# Side-chain swaps in an antibody Fv against a DUF2642 protein

The starting design was an antibody Fv modelled against a DUF2642 domain-containing protein from Lacticaseibacillus, possibly just one domain of it.

Target: MLMAQRTTEIISILEDALLTKRPVQIHTIDKRKLHGVIDAITPGQVKPYADRSTVTITTAKGETRVQEYAIAKIAWA

Starting design: VH: DVQLQQSGAELVRPGASVKLSCKASGYSLTDIALHWVKQTPVHGLEWIGAIVPKVDTNAYSQKFKGKATKTADKSSSTAYMELRSLTSEDSAVYYCTINSLSDEDINYWGQGTLVTVSS VL: DIVMTQSPKSMSMSVGERVTLSCKASENVFDDVSWYQQKPEQSPKLLIYGASTRKTGVPDRFTGSGSATDFTLTLSSVQAEDLADYYCGQDYDEPYTFGAGTKLELK

Predicted starting complex, target first:
Amino acid sequence: MLMAQRTTEIISILEDALLTKRPVQIHTIDKRKLHGVIDAITPGQVKPYADRSTVTITTAKGETRVQEYAIAKIAWA
Amino acid sequence: DVQLQQSGAELVRPGASVKLSCKASGYSLTDIALHWVKQTPVHGLEWIGAIVPKVDTNAYSQKFKGKATKTADKSSSTAYMELRSLTSEDSAVYYCTINSLSDEDINYWGQGTLVTVSS
Amino acid sequence: DIVMTQSPKSMSMSVGERVTLSCKASENVFDDVSWYQQKPEQSPKLLIYGASTRKTGVPDRFTGSGSATDFTLTLSSVQAEDLADYYCGQDYDEPYTFGAGTKLELK
């Protein structure tokens, strides 16, 4: 029933959400739900492992972080 | 010292509207989420929604969509909630409460506003 | 909506007793649970956030524990000023929800 969201779509929505500050709903691979605004996408700093990005999200509870690779689904809220 | 001062008690008729206020003193609205919570003996504590001025979001519990409208005025550090089409089910104490976006230890509650809807 | 179920509804205690309050979530809320104290004619006051972190200024006789769906608040030695209603709440998923509360009374 559920359609898998493609990685390219996830990345595209993340980038648009960061630029526009439009709210999103995120589901993580461990089934956590996050609803909020993306404040930052921060790449990893140490090569050769610098290709991991961290997404910072502001929710009504507060600011939280999730690894980009851990995002299973993202949609506009 | 941080203080949330809520507007005074309201005695209103069915069908009317009321606009409640919550003024923050000693704290900026720029790094907080402001929530509204309803309390009745029958239903206990119910989350109405939150407004997060920093990112311009205004979330509502589905139960309160169409009933409540929340706004904030950054220049006066005041949040508002309007309740429309009042019925006896809306009689309650209404709280505003804030939490810091960056420090979960920072949380304050207003003193509450009693709304009584009577014919 | 996530249902938070508190037990017992009330309990009578003597000063100095150890008390444990239960809060169960209808689905996994991770550690996104808070505990509140409310005395008569007062607003709720945050005691514990993140399931187990005591808010600054809260006495260390208050201890929160649990994760996922099962949470407890323990008072190691109840004092007269602790007689109040206690609520748990989850801020994992909107709408945020609260338990119905536990009334702690003096025997």

Structures and binding outcomes alike were computed, and none was measured. Numbering runs sequentially along each chain; binder residues carry VH or VL, and unlabelled residues are the target's.

The Fv sat over the loop holding A60 and K61 and its neighbouring strands. VH A33 and VH H35 met A60, while VL D32 and VL D91 formed salt bridges with K61. On one flank, VH V55 lay against V37 and T58, VH L101 against T58 and G62, and VH K54 paired with E63. On the other, VL loops reached K31, R32, K33 and H35.

## VH A50P

The VH A50P variant was predicted to bind better. In CDR-H2, alanine had only grazed A60, whereas proline packed against it, although VH A33 lost its own contact there. The compact ring probably filled space beside the target's methyl group. This design became the current lead.

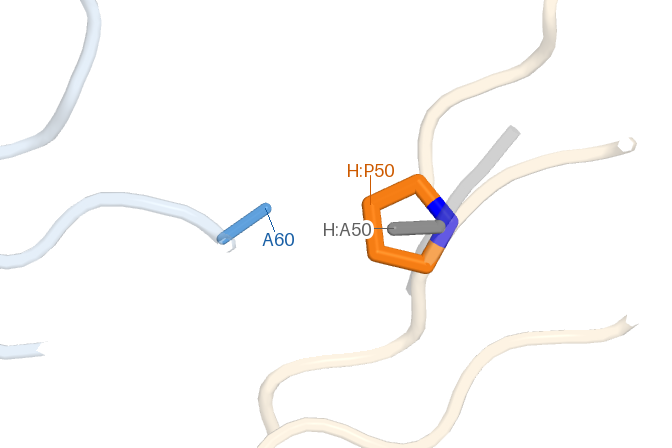
VH A50P beside A60, with the old side chain gray, the new one orange and target residues blue. Each close-up shows one of several predicted models, with close polar atoms joined by dashes; the text counts only contacts that most of the models share.

## VL E94D

Placed in the current lead, VL E94D shifted predicted binding sharply for the worse. The CDR-L3 glutamate had only brushed H35 and A60, and with the shorter aspartate no reliable pose emerged. Such light contacts did not explain so large a loss. The swap was dropped.

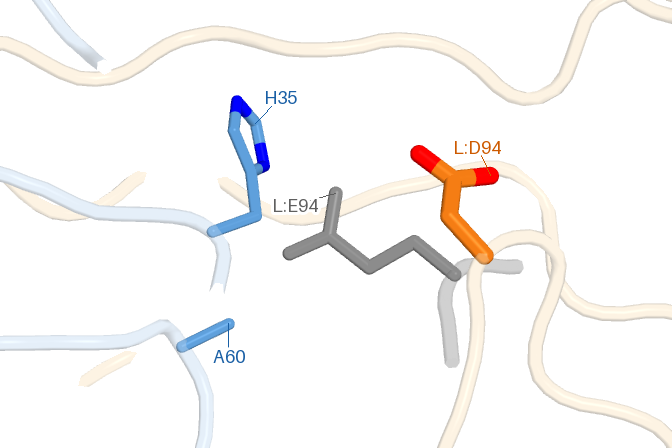
VL E94D with target H35 and A60.

## VL D91W

The binder was altered by VL D91W, and its predicted grip loosened greatly. The CDR-L3 aspartate had both lain against K61 and paired with its charge; the variant could not be placed with confidence. Tryptophan removed the charge and may have crowded the lysine. Aspartate stayed.

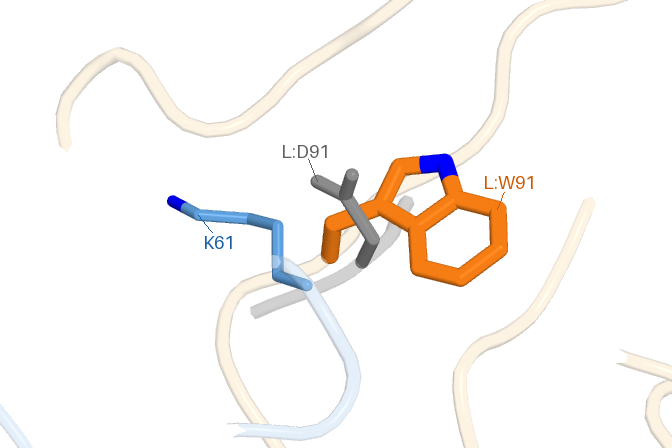
VL D91W with target K61.

## VH L101P

In the VH L101P variant, modelled recognition was far poorer. The CDR-H3 leucine had covered T58 and G62 and made a backbone-to-backbone hydrogen bond with E63. The variant adopted a different pose, with proline against I29, K31 and A72 and its backbone bonded to H27. Proline restricts the backbone and offers less nonpolar reach, either of which may have undone the original fit. Leucine was kept.

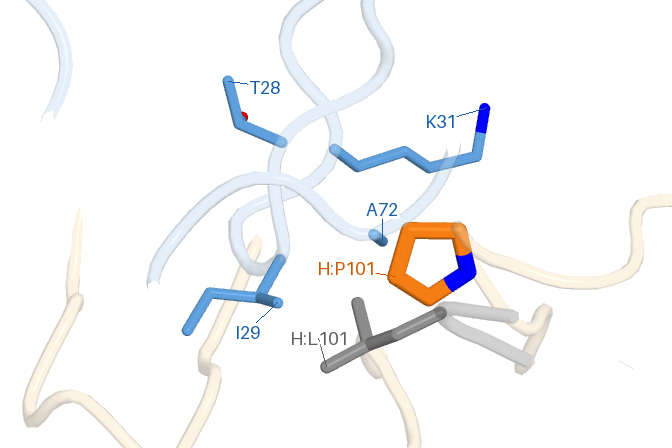
VH L101P, with the two binders overlaid, near target T28, I29, K31 and A72.

## VL Y92S and VL D93V

Predicted binding deteriorated severely after VL Y92S and VL D93V. In CDR-L3, the tyrosine had rested on R32 and K33 and bonded to the K33 backbone, while the aspartate formed a salt bridge with K33. No dependable pose remained. Losing both ring and charge plausibly weakened this flank, but neither swap could be blamed alone. Both were discarded.

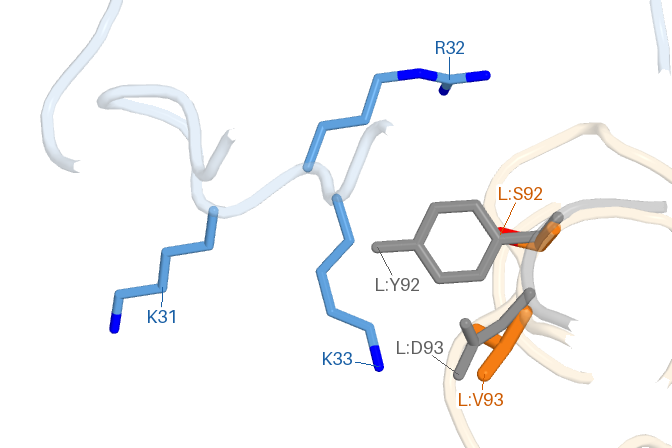
VL Y92S and VL D93V overlaid on the lead's pose, with target K31, R32 and K33.

## VH V55W

Consider VH V55W, which hurt predicted binding badly. The CDR-H2 valine had nestled against V37 and T58, whereas tryptophan left the pose uncertain. The site probably lacked room for so large a ring, and valine remained.

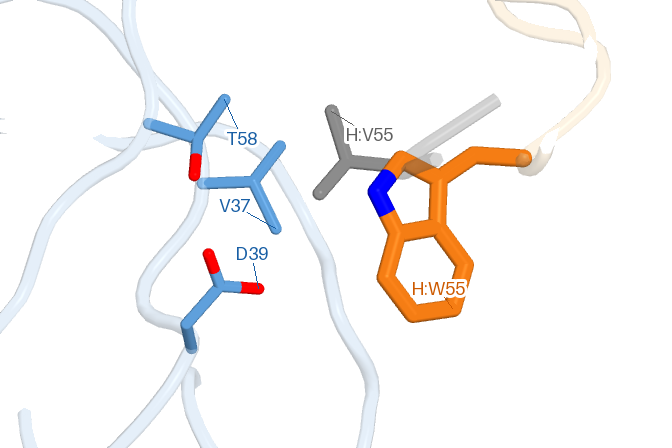
VH V55W overlaid on the lead's pose, with target V37, D39 and T58.

## VH E104K and VL F30L

The computed verdict on VH E104K with VL F30L was favorable. The CDR-H3 glutamate had just skimmed K61, and the lysine made no lasting contact. In CDR-L1, leucine lay against R32 as phenylalanine had.

Elsewhere, VH A33 regained A60, VH N99 moved its hydrogen bond from the K61 backbone to that of A60, and the VL D91 backbone bonded to K61. VL D32 lost its salt bridge with R32, and VL Y92 its bond to the K33 backbone. The gain may have come from this resettling around the loop, though neither swap was isolated. Both entered the current lead.

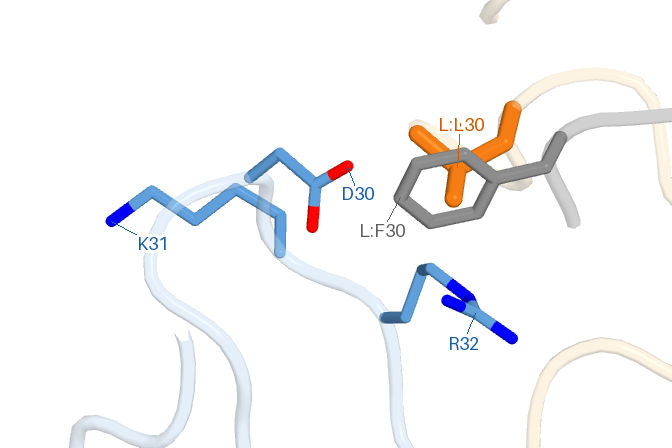
VL F30L with target D30, K31 and R32.

## VH L101R

VH L101R moved predicted binding far in the unfavorable direction. Arginine kept the backbone bond to E63, hydrogen-bonded to T58 and formed a salt bridge with E63. However, leucine's packing on T58, G62 and E63 disappeared, as did the VH K54 bridge to E63 and the VH N99 bond to A60. Together with proline, this suggested that leucine's nonpolar fit mattered, and that the new bridge merely displaced an existing one. The lead was unchanged.

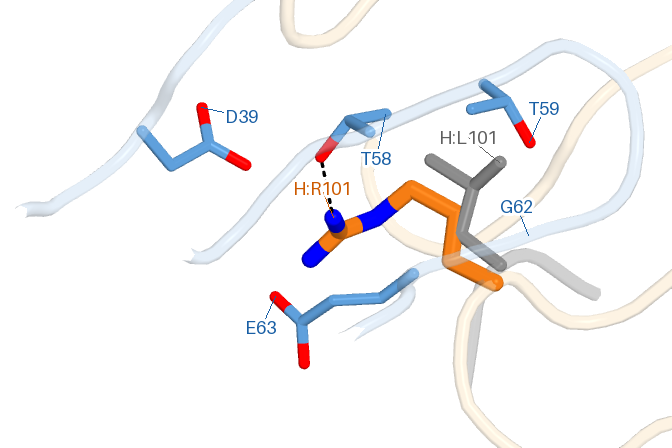
VH L101R with target D39, T58, T59, G62 and E63.

## VH T57F

With VH T57F, the modelled grip tightened. The CDR-H2 threonine had scarcely reached P23 and V37, but phenylalanine spread across P23, H35, G36 and V37. Glycine has no side chain, so G36 probably left a shallow surface suited to a flat ring. That apparently outweighed losing the VH H35 bond to the A60 backbone and VH L101 packing on E63. This design became the current lead.

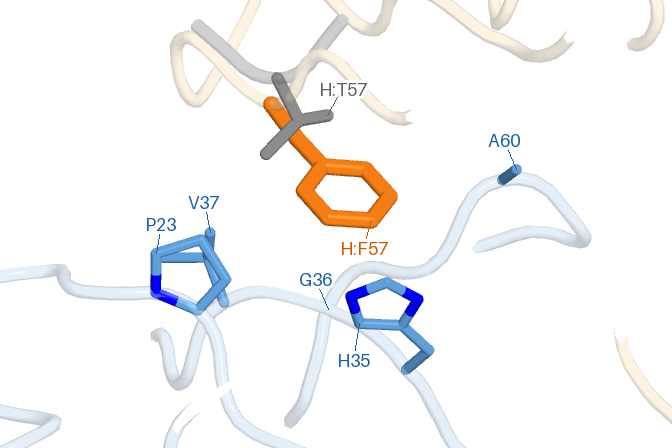
VH T57F with target P23, H35, G36, V37 and A60.

## VL V29I

In the VL V29I variant, predicted recognition was essentially intact. Neither residue at this CDR-L1 position touched the target consistently, so the extra carbon presumably had little to act on. The swap was not adopted.

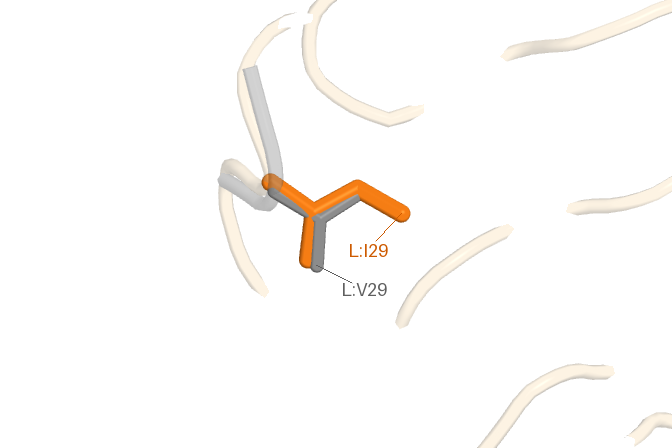
VL V29I, with no target residue close enough to draw.

## VL E94D

Predicted binding remained comparable after VL E94D in the updated lead. Glutamate now hydrogen-bonded to H35 and packed against it; aspartate kept only the bond. The same swap had been very costly earlier, so its effect seemed to depend on the surrounding design, perhaps because VH F57 now also held H35. Glutamate was retained.

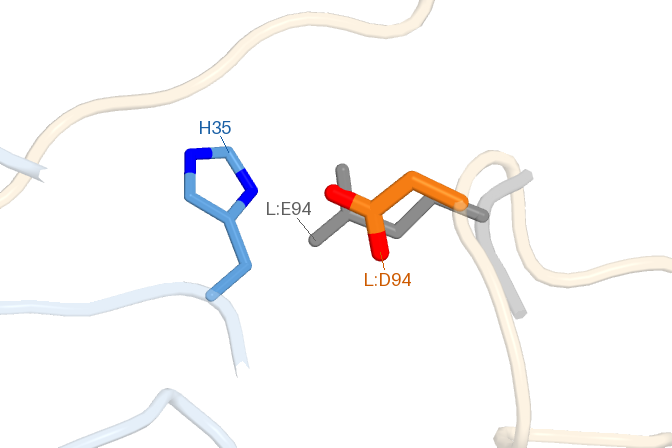
VL E94D with target H35.

## VL D32Y and VL Y92Q

Next came VL D32Y with VL Y92Q, which hardly changed predicted binding. In CDR-L1, tyrosine gave up aspartate's salt bridge to K61 and only grazed R32 and K61; the VL D91 bridge went too. Glutamine preserved the bond to the K31 backbone but not the packing on K33, while VL L30 gained contact with K31. The bridges to K61 thus seemed dispensable here, hinting that bulk had contributed to the VL D91W result. Neither swap was kept.

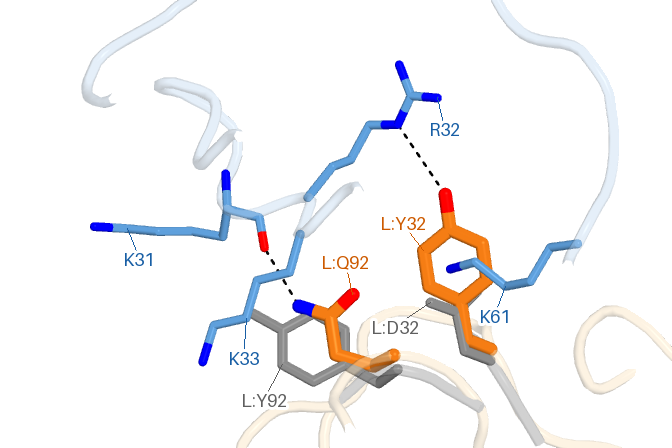
VL D32Y and VL Y92Q with target K31, R32, K33 and K61.

## VH V55M

VH V55M was judged strongly detrimental to predicted binding. Methionine kept valine's contacts with V37 and T58 and reached T59, but the pose shifted. VH K54 lost E63, and VH F57 lost G36 and V37, despite new contacts at A60 and R32. As with tryptophan, the larger side chain probably did not fit. Valine stayed.

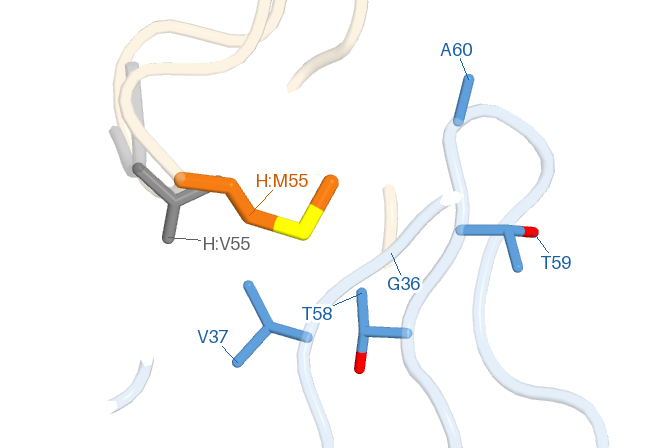
VH V55M, with the two binders overlaid, near target G36, V37, T58, T59 and A60.

## VH F57Y and VL E94P

Together, VH F57Y and VL E94P left predicted binding about where it was. Tyrosine still covered P23, G36 and V37, though no longer H35. Proline packed against H35 without glutamate's hydrogen bond. Keeping an aromatic ring over the patch may have been enough. The lead stood.

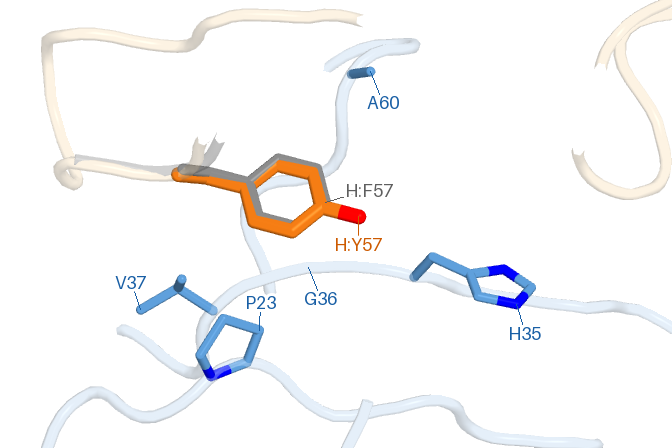
VH F57Y with target P23, H35, G36, V37 and A60.

## VH V55L and VL L30E

Under VH V55L and VL L30E, the computed grip slackened greatly. Leucine still met V37 and T58, while the glutamate lost even the faint contact VL L30 had with K31 and R32. Contacts formed at A60 and R32, but VH K54 lost E63, VH F57 lost V37 and VH L101 lost G62. The resemblance to methionine suggested crowding at VH 55, although VL L30E may have contributed. Both were set aside.

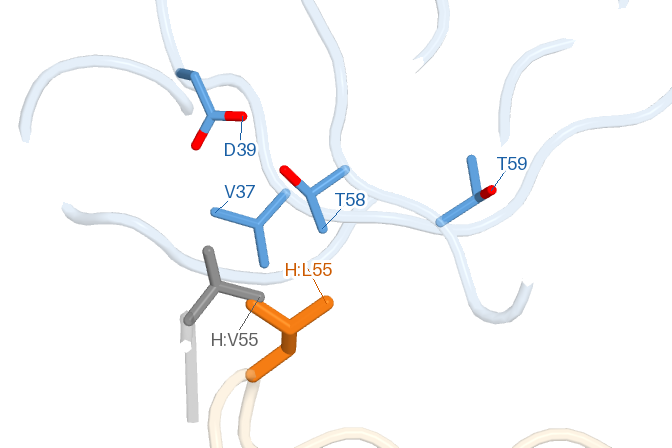
VH V55L with target V37, D39, T58 and T59.

## What the target wants

The best design carried VH A50P, VH T57F, VH E104K and VL F30L. It had a confidently modelled interface and was predicted to bind far better than the start.

Final design: VH: DVQLQQSGAELVRPGASVKLSCKASGYSLTDIALHWVKQTPVHGLEWIGPIVPKVDFNAYSQKFKGKATKTADKSSSTAYMELRSLTSEDSAVYYCTINSLSDKDINYWGQGTLVTVSS VL: DIVMTQSPKSMSMSVGERVTLSCKASENVLDDVSWYQQKPEQSPKLLIYGASTRKTGVPDRFTGSGSATDFTLTLSSVQAEDLADYYCGQDYDEPYTFGAGTKLELK

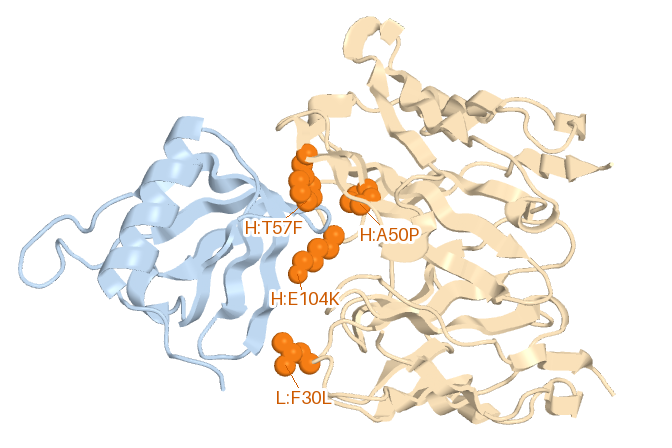
The whole final complex, with the target pale blue, the binder pale orange and side chains changed from the start as orange spheres.

The predictions favored compact nonpolar residues around A60, supplied by VH A33, VH P50 and VH V52, and an aromatic ring at VH 57 over P23, G36 and V37. They favored valine at VH 55 against V37 and T58, and leucine at VH 101 against T58 and G62, with VH K54 paired to E63. On the VL side, they supported keeping D91 beside target K61, and VL Y92 and VL D93 along K31 and K33. VL 32, VL 92 and VL 94 tolerated some changes, depending on context.

The predictions argued against enlarging VH 55, putting proline or arginine at VH 101, placing tryptophan at VL 91, or stripping the ring and charge from VL 92 and VL 93 together. Added contacts tended to help where they filled open space, and to hurt where they displaced their neighbours.